The target is a bacterial ribosomal RNA small subunit methyltransferase G: MHLNGRRVSRETQERLEHFVALFQKWARSINLTAPSTLDDAWNRHIADSAQIFQLQPAPFIWVDLGSGGGFPGVVTAILLAELGDGWVHLIESNHKKAAFLRTALRETGGRGSIHAIRIEDAPSIVENCDFVSARALADLGRLLAYVEPWALRNADLRAYFHKGRDYRAEIEKAHGGWGFDLLEHKSAVEQDSVVLEIFNLQRVA

The starting design is an 82-residue minibinder: MIVVDPAEHLRGGGGPVDSYSPELPERDGKPLTVADVRAELQAKLDEVENDDDEDFSDEMRERVKASIREAFALVIAYLEAQ

A model of the two together, with the target as the first chain:
């Protein structure tokens, strides 16, 4: 894995591998949803999660919504630790998943906090951030509603959402209530999947 | 909900550290007391203890309870430092 054109440290590679081992150990007991299965699938899911961070490969402040099994939020935290600065706030209201995320950050040294709260309450805890990420959490309109409080506080905010094959229909539907600028980044790992980069968000009528 | 200051955890720890902000009851503008936090801790521990999901192993149940206890201990320490 590379960051800013350079291979991540051996320590960071080991931290990412440890995170995968923890995920596999906990997955059944706390109902973690695994990414799709392919040859070397776990290394590819780490790379897919890192794709978001590689769009903003600097020590910024992130919020990860519905962090679940830690893709991308824990991967972001480990990559921030490689840079030695920045932070990610992981929002996960399920106490079993939040306990897993806490174990993962502690054992990997990732730079992040876990907030075992509802997403709607997150803007009163984390008042400011530069970026928001989410994966497989909700339809696009719901995600934009979650992001809006931070977008109102930061005109430069960007949101990054992993989306599956129906993302174009979600974009069309979202424009019924939202204005935004959009960049699409094709996933290198999942066929027909994308990362949507959303900015200049505003509610319409 | 009380706002737990994440920067307080960083100032107290040095270097990369994990932190955990549990959801706490809203007090309608009144300060949250240590007694309120202890009551919420017990309620969350009871919820985990009574979770009857057959895939939720006893080992993982104890790990989840320990994580919750540790997080609430940090909130109590924060409140006592005010």
């Amino acid at each position: 894995m590379h960051l800013n054109g350079r291979r991540v440290s051996r320590e960071t590679q080991e931290r990412l591998e440890h995170f995968v081992a923890l995920f596999q150990k906990w997955a059944r007991s706390i109902n973690l949803t695994a990414p799709s299965t392919l040859d070397d699938a776990w290394n590819r899911h780490i790379a897919d999660s890192a794709q978001i961070f590689q769009l903003q490969p600097a020590p910024f402040i992130w919020v990860d919504l519905g962090s679940g099994g830690g893709f991308p939020g824990v991967v972001t935290a480990i990559l921030l630790a490689e840079l030695g600065d920045g932070w990610v706030h992981l929002i996960e209201s399920n106490h079993k998943k939040a306990a897993f995320l806490r174990t993962a950050l502690r054992e990997t040294g990732g730079r992040g906090s876990i907030h075992a709260i509802r997403i709607e309450d997150a803007p009163s805890i984390v008042e400011n951030c530069d970026f928001v990420s989410a994966r497989a959490l909700a339809d696009l309109g719901r995600l934009l509603a979650y992001v809006e409080p931070w977008a109102l506080r930061n005109a430069d905010l960007r949101a990054y959402f992993h989306k599956g094959r129906d993302y174009r229909a979600e974009i069309e539907k979202a424009h019924g209530g939202w204005g935004f600028d959009l960049l699409e980044h094709k996933s290198a790992v999942e066929q027909d999947s994308v990362v949507l980069e959303i900015f200049n968000l505003q509610r319409v009528a | 909900m009380i706002v737990v200051d994440p920067a307080e955890h960083l100032r107290g720890g040095g270097g990369p550290v994990d932190s955990y902000s549990p959801e706490l009851p809203e007090r309608d503008g009144k300060p949250l007391t240590v007694a309120d936090v202890r009551a919420e801790l017990q309620a969350k521990l009871d919820e985990v203890e009574n979770d009857d999901d057959e895939d939720f192993s006893d080992e993982m149940r104890e790990r989840v309870k320990a994580s919750i206890r540790e997080a609430f201990a940090l909130v109590i320490a924060y409140l006592e430092a005010q």

The site has two parts. Target helices present Trp26, Ser29 and Ala99 among the basic Lys25, Lys96, Arg102 and Arg106, and meet the binder's second helix and the loop before it. Nearby, the target strand from Ser113 to His115 pairs with the binder's long N-terminal loop. All structures and binding outcomes here are computed predictions, and none comes from an experiment.

## Variant 1: S19P and M60D

Binder Ser19, in the long loop, hydrogen bonds to target Ser113 and pairs backbones with Ile114. Binder Met60, in the second helix, rests against target Lys25, Trp26 and Ser29. The mutations are predicted to be severely damaging, and the starting sequence remains the working design. No reliable pose emerges. Proline lacks a backbone NH and aspartate brings charge to an aromatic surface, so either could be responsible.

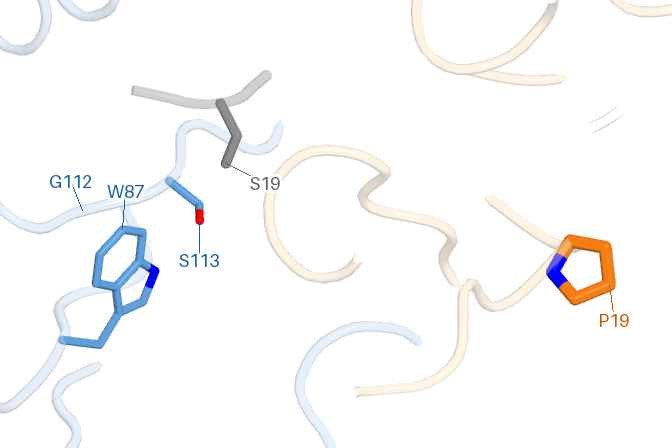
S19P is laid onto the earlier pose near target Trp87, Gly112 and Ser113, with the old side chain gray, the new one orange and target residues blue. Only one of the repeated predictions is pictured each time, with dashes for its possible hydrogen bonds; a bond that most other predictions lack is treated as absent in the text.

## Variant 2: S19Y and I68H

The same strand-pairing serine becomes tyrosine, while binder Ile68, which grazes target His95 from the second helix, becomes histidine. This combination is predicted to be damaging and is dropped. The binder cannot be placed with confidence, leaving added bulk at 19 and added polarity at 68 as possible causes.

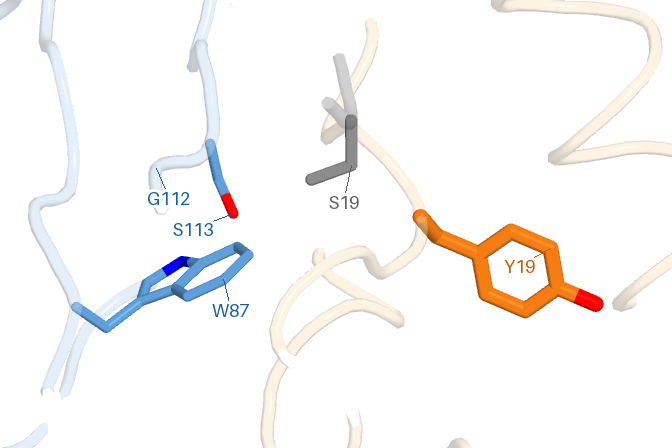
S19Y is laid onto the earlier pose beside target Trp87, Gly112 and Ser113.

## Variant 3: E8A and M60I

Binder Glu8, in the long loop, has no stable partner on the target, while Met60 lies against target Lys25, Trp26 and Ser29. Predicted to be advantageous, both mutations enter the working design.

Ala8 makes no lasting contact, and Ile60 sits on Trp26 and Ser29. The pose shifts: binder Phe56 and Ser57 gain contacts with target Ser29, and binder Arg63 forms a salt bridge with target Glu107. The stiffer, branched isoleucine may fit this surface better, though its effect cannot be separated from that of E8A.

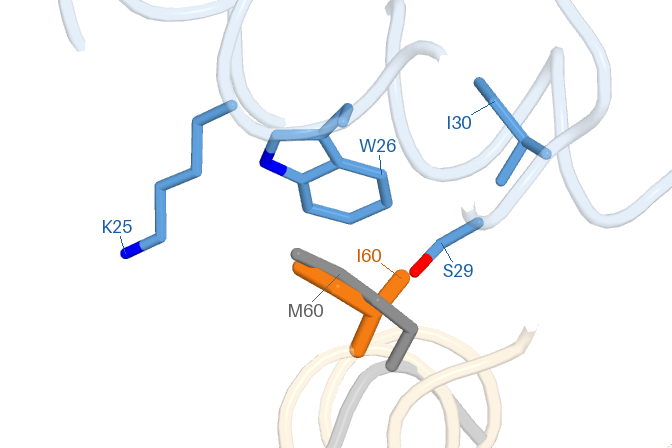
M60I is shown with target Lys25, Trp26, Ser29 and Ile30.

## Variant 4: E47G and I68L

Binder Glu47, in the first helix, only brushes target His95, while binder Ile68 now packs against it. The pair is predicted to be highly damaging and is discarded. No trustworthy pose is available to explain why. Glycine may loosen the helix, or leucine's different branching may disturb the packing.

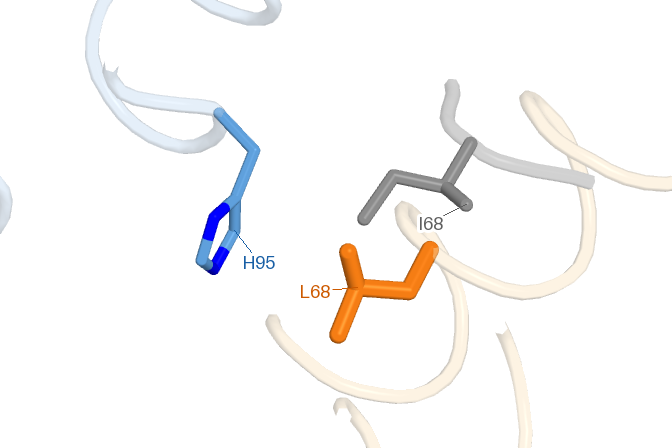
I68L is laid onto the earlier pose next to target His95.

## Variant 5: E47H and F56W

Binder Glu47, at the edge of target His95, changes along with Phe56, a loop residue lying against target Ser29 and Lys96. The prediction is strongly damaging, so the working design stands. The variant's placement is uncertain. Tryptophan may be too large here, but both variants that replace Glu47 fare badly, so losing that glutamate could also matter.

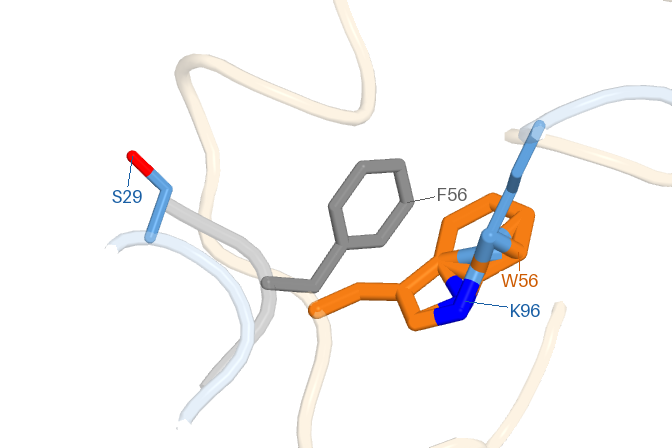
F56W is shown with target Ser29 and Lys96.

## Variant 6: R63A

Arg63, in the binder's second helix, touches target Trp26 and forms a salt bridge with Glu107, but also lies near the positive charge of Lys25. Alanine is predicted to be advantageous and is carried forward.

Ala63 still touches Trp26, and binder Val64 now reaches that ring too. Relief of charge repulsion and closer nonpolar packing probably outweigh the lost salt bridge. A charged residue has to be judged against all its neighbours.

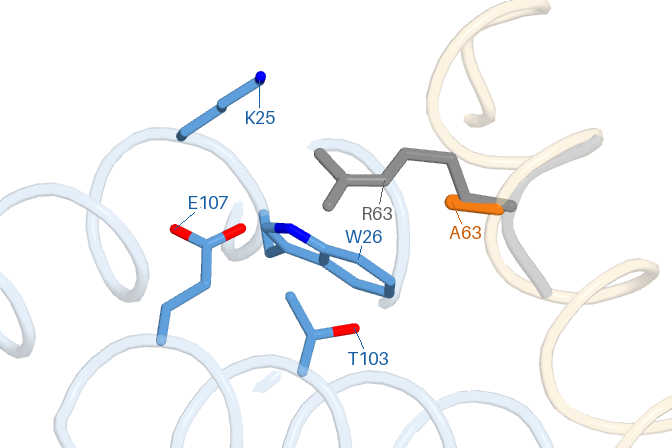
R63A is shown among target Lys25, Trp26, Thr103 and Glu107.

## Variant 7: S19G

Binder Ser19 leans on target Ser113 and shares a backbone hydrogen bond with Ile114. Glycine is predicted to be tolerated, with essentially no change, and the working design keeps serine. The backbone bond survives while the Ser113 contact goes, suggesting that the side chain contributes little in this pose.

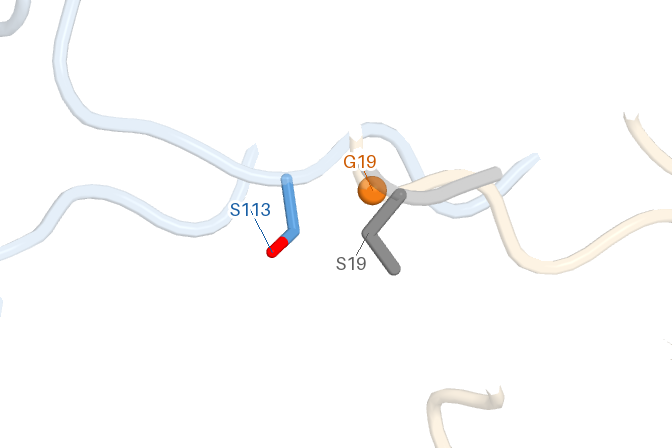
S19G is shown beside target Ser113.

## Variant 8: V17L and Y20R

In the binder's long loop, Val17 touches target Trp87, and Tyr20 lies across target Ala98, Arg102 and Ala116. Together the mutations are predicted to be very damaging, and neither is kept.

Leu17 finds no stable contact, and Arg20 makes only a backbone hydrogen bond with Arg102. As the pose moves, binder Val3 leaves target Ile125, and binder Asp18 loses its salt bridges to Arg102 and Arg106. Losing the tyrosine's aromatic packing is a plausible cause, although V17L may contribute.

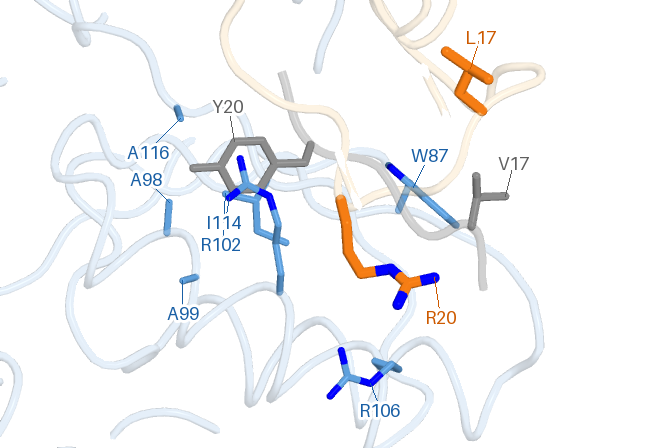
Y20R and V17L are shown with target residues including Trp87, Ala98, Arg102 and Ala116.

## Variant 9: V3I and S21Y

Binder Val3 touches target Ile125. Binder Ser21 hydrogen bonds to target His115 and pairs backbones with Ile114 and Ala116. These loop mutations are predicted to be tolerated but bring no gain, so they are not adopted.

In a shifted pose, Ile3 loses steady contact, and Tyr21 exchanges the serine's hydrogen bonds for packing against target His115, Ile117 and Ile125. The gains and losses appear to cancel.

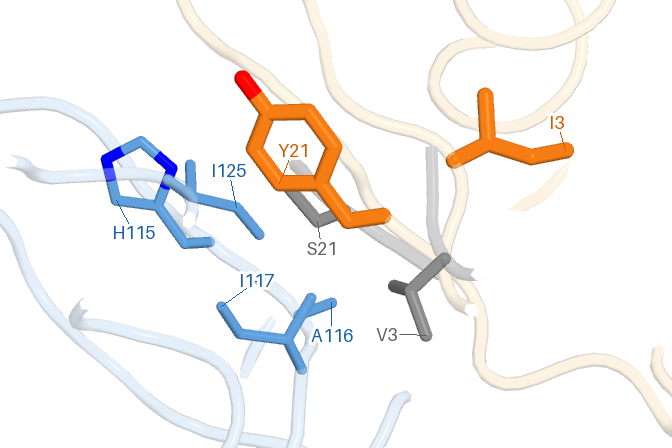
S21Y and V3I are shown near target His115, Ala116, Ile117 and Ile125, with the old binder laid onto the new pose.

## Variant 10: H9Y and K44V

Neither His9, in the binder's long loop, nor Lys44, in its first helix, holds a steady target contact in the working design. The variant is predicted to be strongly advantageous and becomes the new working design.

Val44 packs against target His95, while Tyr9 has no stable partner. Replacing a positive side chain with a nonpolar one near a basic surface may help, but H9Y could also act indirectly through the loop's shape.

The pose changes as well. Binder Asp18 gives up its salt bridges to target Arg102 and Arg106, binder Val3 moves to target Ile117, and binder Asp5 hydrogen bonds to target His115. The binder's Ser19 and Tyr20 now lie by target His89.

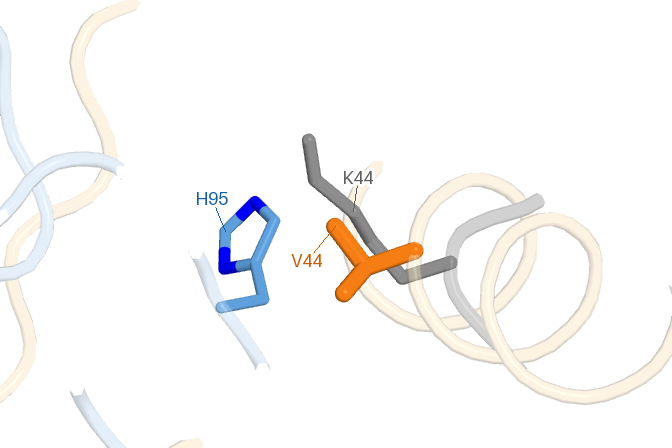
K44V is shown beside target His95.

## Variant 11: Y20R and S67V

Binder Tyr20 now rests on target His89 and His115 and hydrogen bonds to Ser113. Ser67, in the binder's second helix, touches target Ala99 and hydrogen bonds to Arg102. Replacing both is predicted to be damaging, and the variant is set aside.

The pose shifts, leaving Arg20 without a lasting contact. Val67 touches Ala99 and Arg102 but lacks the hydrogen bond. Either loss could account for the result.

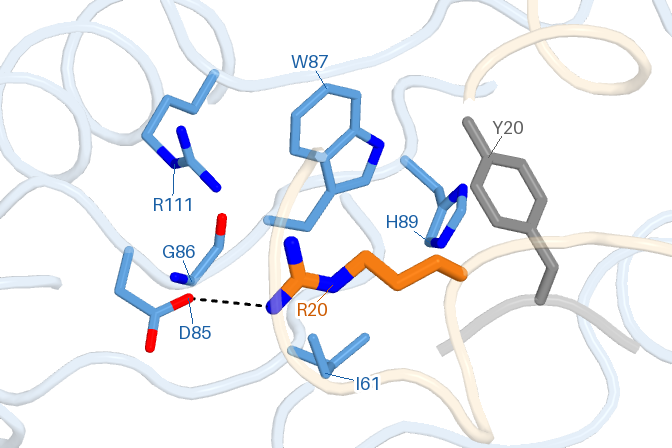
Y20R is shown with target residues including Ile61, Trp87 and His89, with the old binder laid onto the new pose.

## Variant 12: A7Y and P16R

Within the binder's long loop, Ala7 contacts target His115, and Pro16 sits against target Ile61 and Trp87. The larger residues are predicted to be damaging and are not retained.

Tyr7 reaches Ser113 as well as His115, but Arg16 keeps only Ile61. Binder Ser19 also loses its backbone pairing with target Asn128. Proline's rigid ring may help seat the loop, or the tyrosine may crowd it.

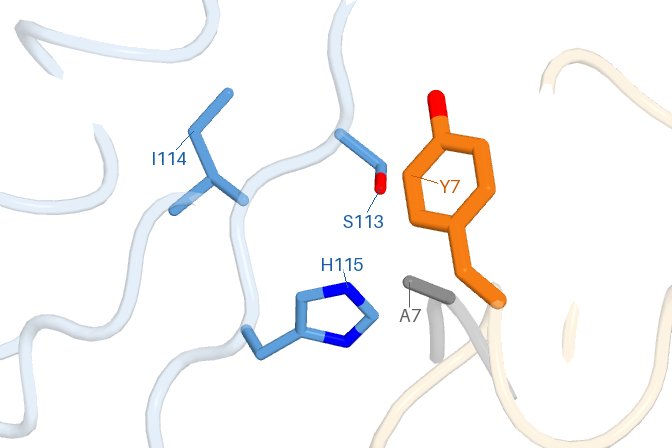
A7Y is shown with target Ser113, Ile114 and His115.

## Variant 13: S67V

Binder Ser67, which touches target Ala99 and hydrogen bonds to Arg102, now changes alone. Valine is predicted to be damaging, so serine stays.

Val67 packs against both residues without the hydrogen bond. The pose shifts, restoring the salt bridge from binder Asp18 to Arg102 but taking binder Asp5 off target His115 and Ile117. A small hydroxyl group seems to suit this position, and its loss may explain some of variant 11.

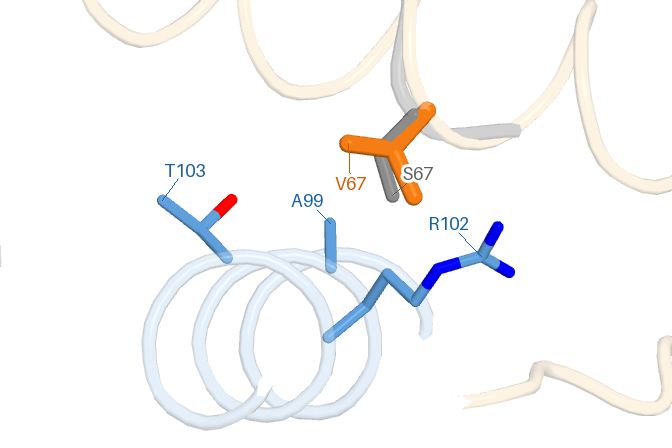
S67V is shown with target Ala99, Arg102 and Thr103.

## Variant 14: V34L

Val34, in the binder's first helix, has no persistent contact with the target. The mutation is predicted to be tolerated and about neutral, leaving the working design unchanged. Leu34 makes no steady contact either, which probably explains why this conservative swap matters so little.

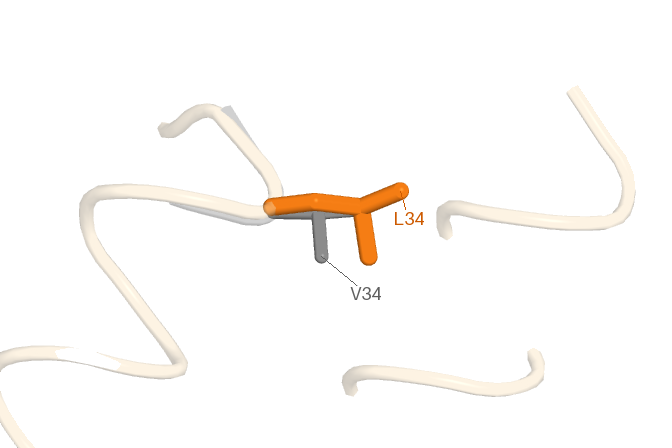
V34L is shown with no target residue close enough to draw.

## Variant 15: S19F and E59D

Binder Ser19 hydrogen bonds to target His89 and pairs backbones with Glu127 and Asn128. Glu59, in the binder's second helix, forms a salt bridge with target Lys25. Predicted to be damaging, these mutations are left behind.

Neither new residue holds a contact, and binder Pro16, Asp18 and Tyr20 also lose interactions. Phenylalanine may not fit the serine's polar setting, and aspartate may be too short to reach Lys25.

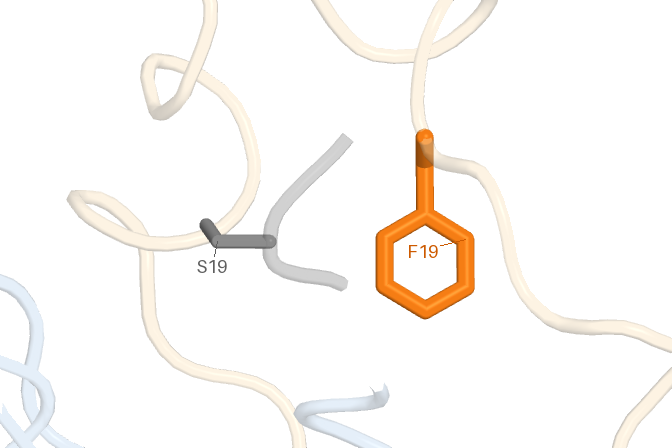
S19F is shown with the old binder laid onto the new pose and no target residue near enough to draw.

## Variant 16: Y20E and I60M

Binder Tyr20 contacts target His89, Ser113 and His115, while binder Ile60 lies on target Lys25, Trp26 and Ser29. The combination is predicted to be severely damaging and is not kept.

Met60 touches the same residues as isoleucine, but Glu20 has no stable partner. The pose shifts, and binder Asp5 and Ala7 lose interactions with His115. This points toward the missing tyrosine, though the return to methionine may share the cost.

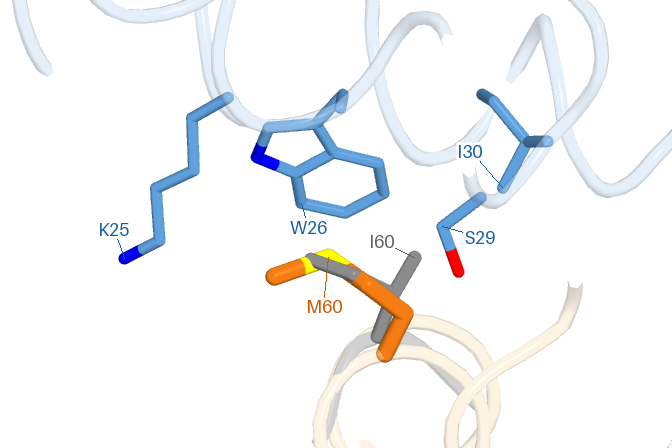
I60M is shown with target Lys25, Trp26, Ser29 and Ile30.

## The final design and what the target wants

The best design overall is variant 10, which carries E8A, H9Y, K44V, M60I and R63A: MIVVDPAAYLRGGGGPVDSYSPELPERDGKPLTVADVRAELQAVLDEVENDDDEDFSDEIREAVKASIREAFALVIAYLEAQ

It is predicted to be far better than the starting design, and its interface is modelled with confidence.

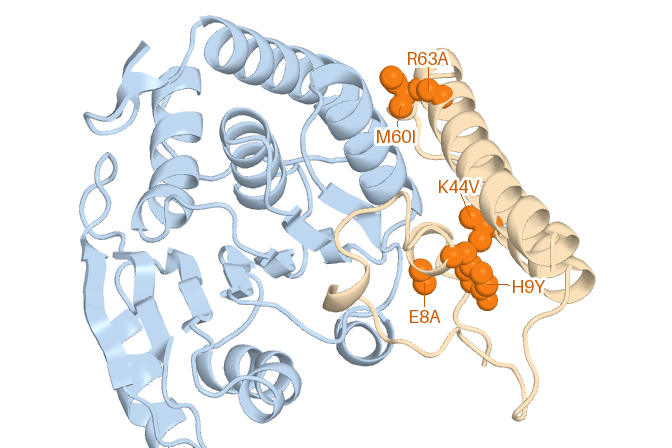
The final complex is shown with the target pale blue, the binder pale orange and the side chains that differ from the start as orange spheres.

On the target's helices, the predictions favor compact nonpolar side chains: binder Ile60, Ala63 and Val64 around target Trp26, and binder Val44 against target His95. Of these, only Ala63 is supported by a mutation made alone. Binder Phe56 adds aromatic packing by target Ser29 and Lys96, and a small hydrogen-bonding serine is preferred to valine at binder position 67, facing target Arg102. The binder's acidic Asp51, Glu59 and Glu70 pair with target Lys96, Lys25 and Arg106, respectively.

Along the target's strands, the predictions favor a binder loop with Pro16 against target Trp87, a small residue at 19 that allows backbone pairing, and aromatic Tyr20 against target His89 and His115.

They disfavor a long positive side chain near target Lys25. On the less certain evidence of paired mutations, they also disfavor charge at binder position 20, proline or a bulky aromatic at 19, aspartate at 60, and the replacements tried for Glu47, Phe56 and Ile68.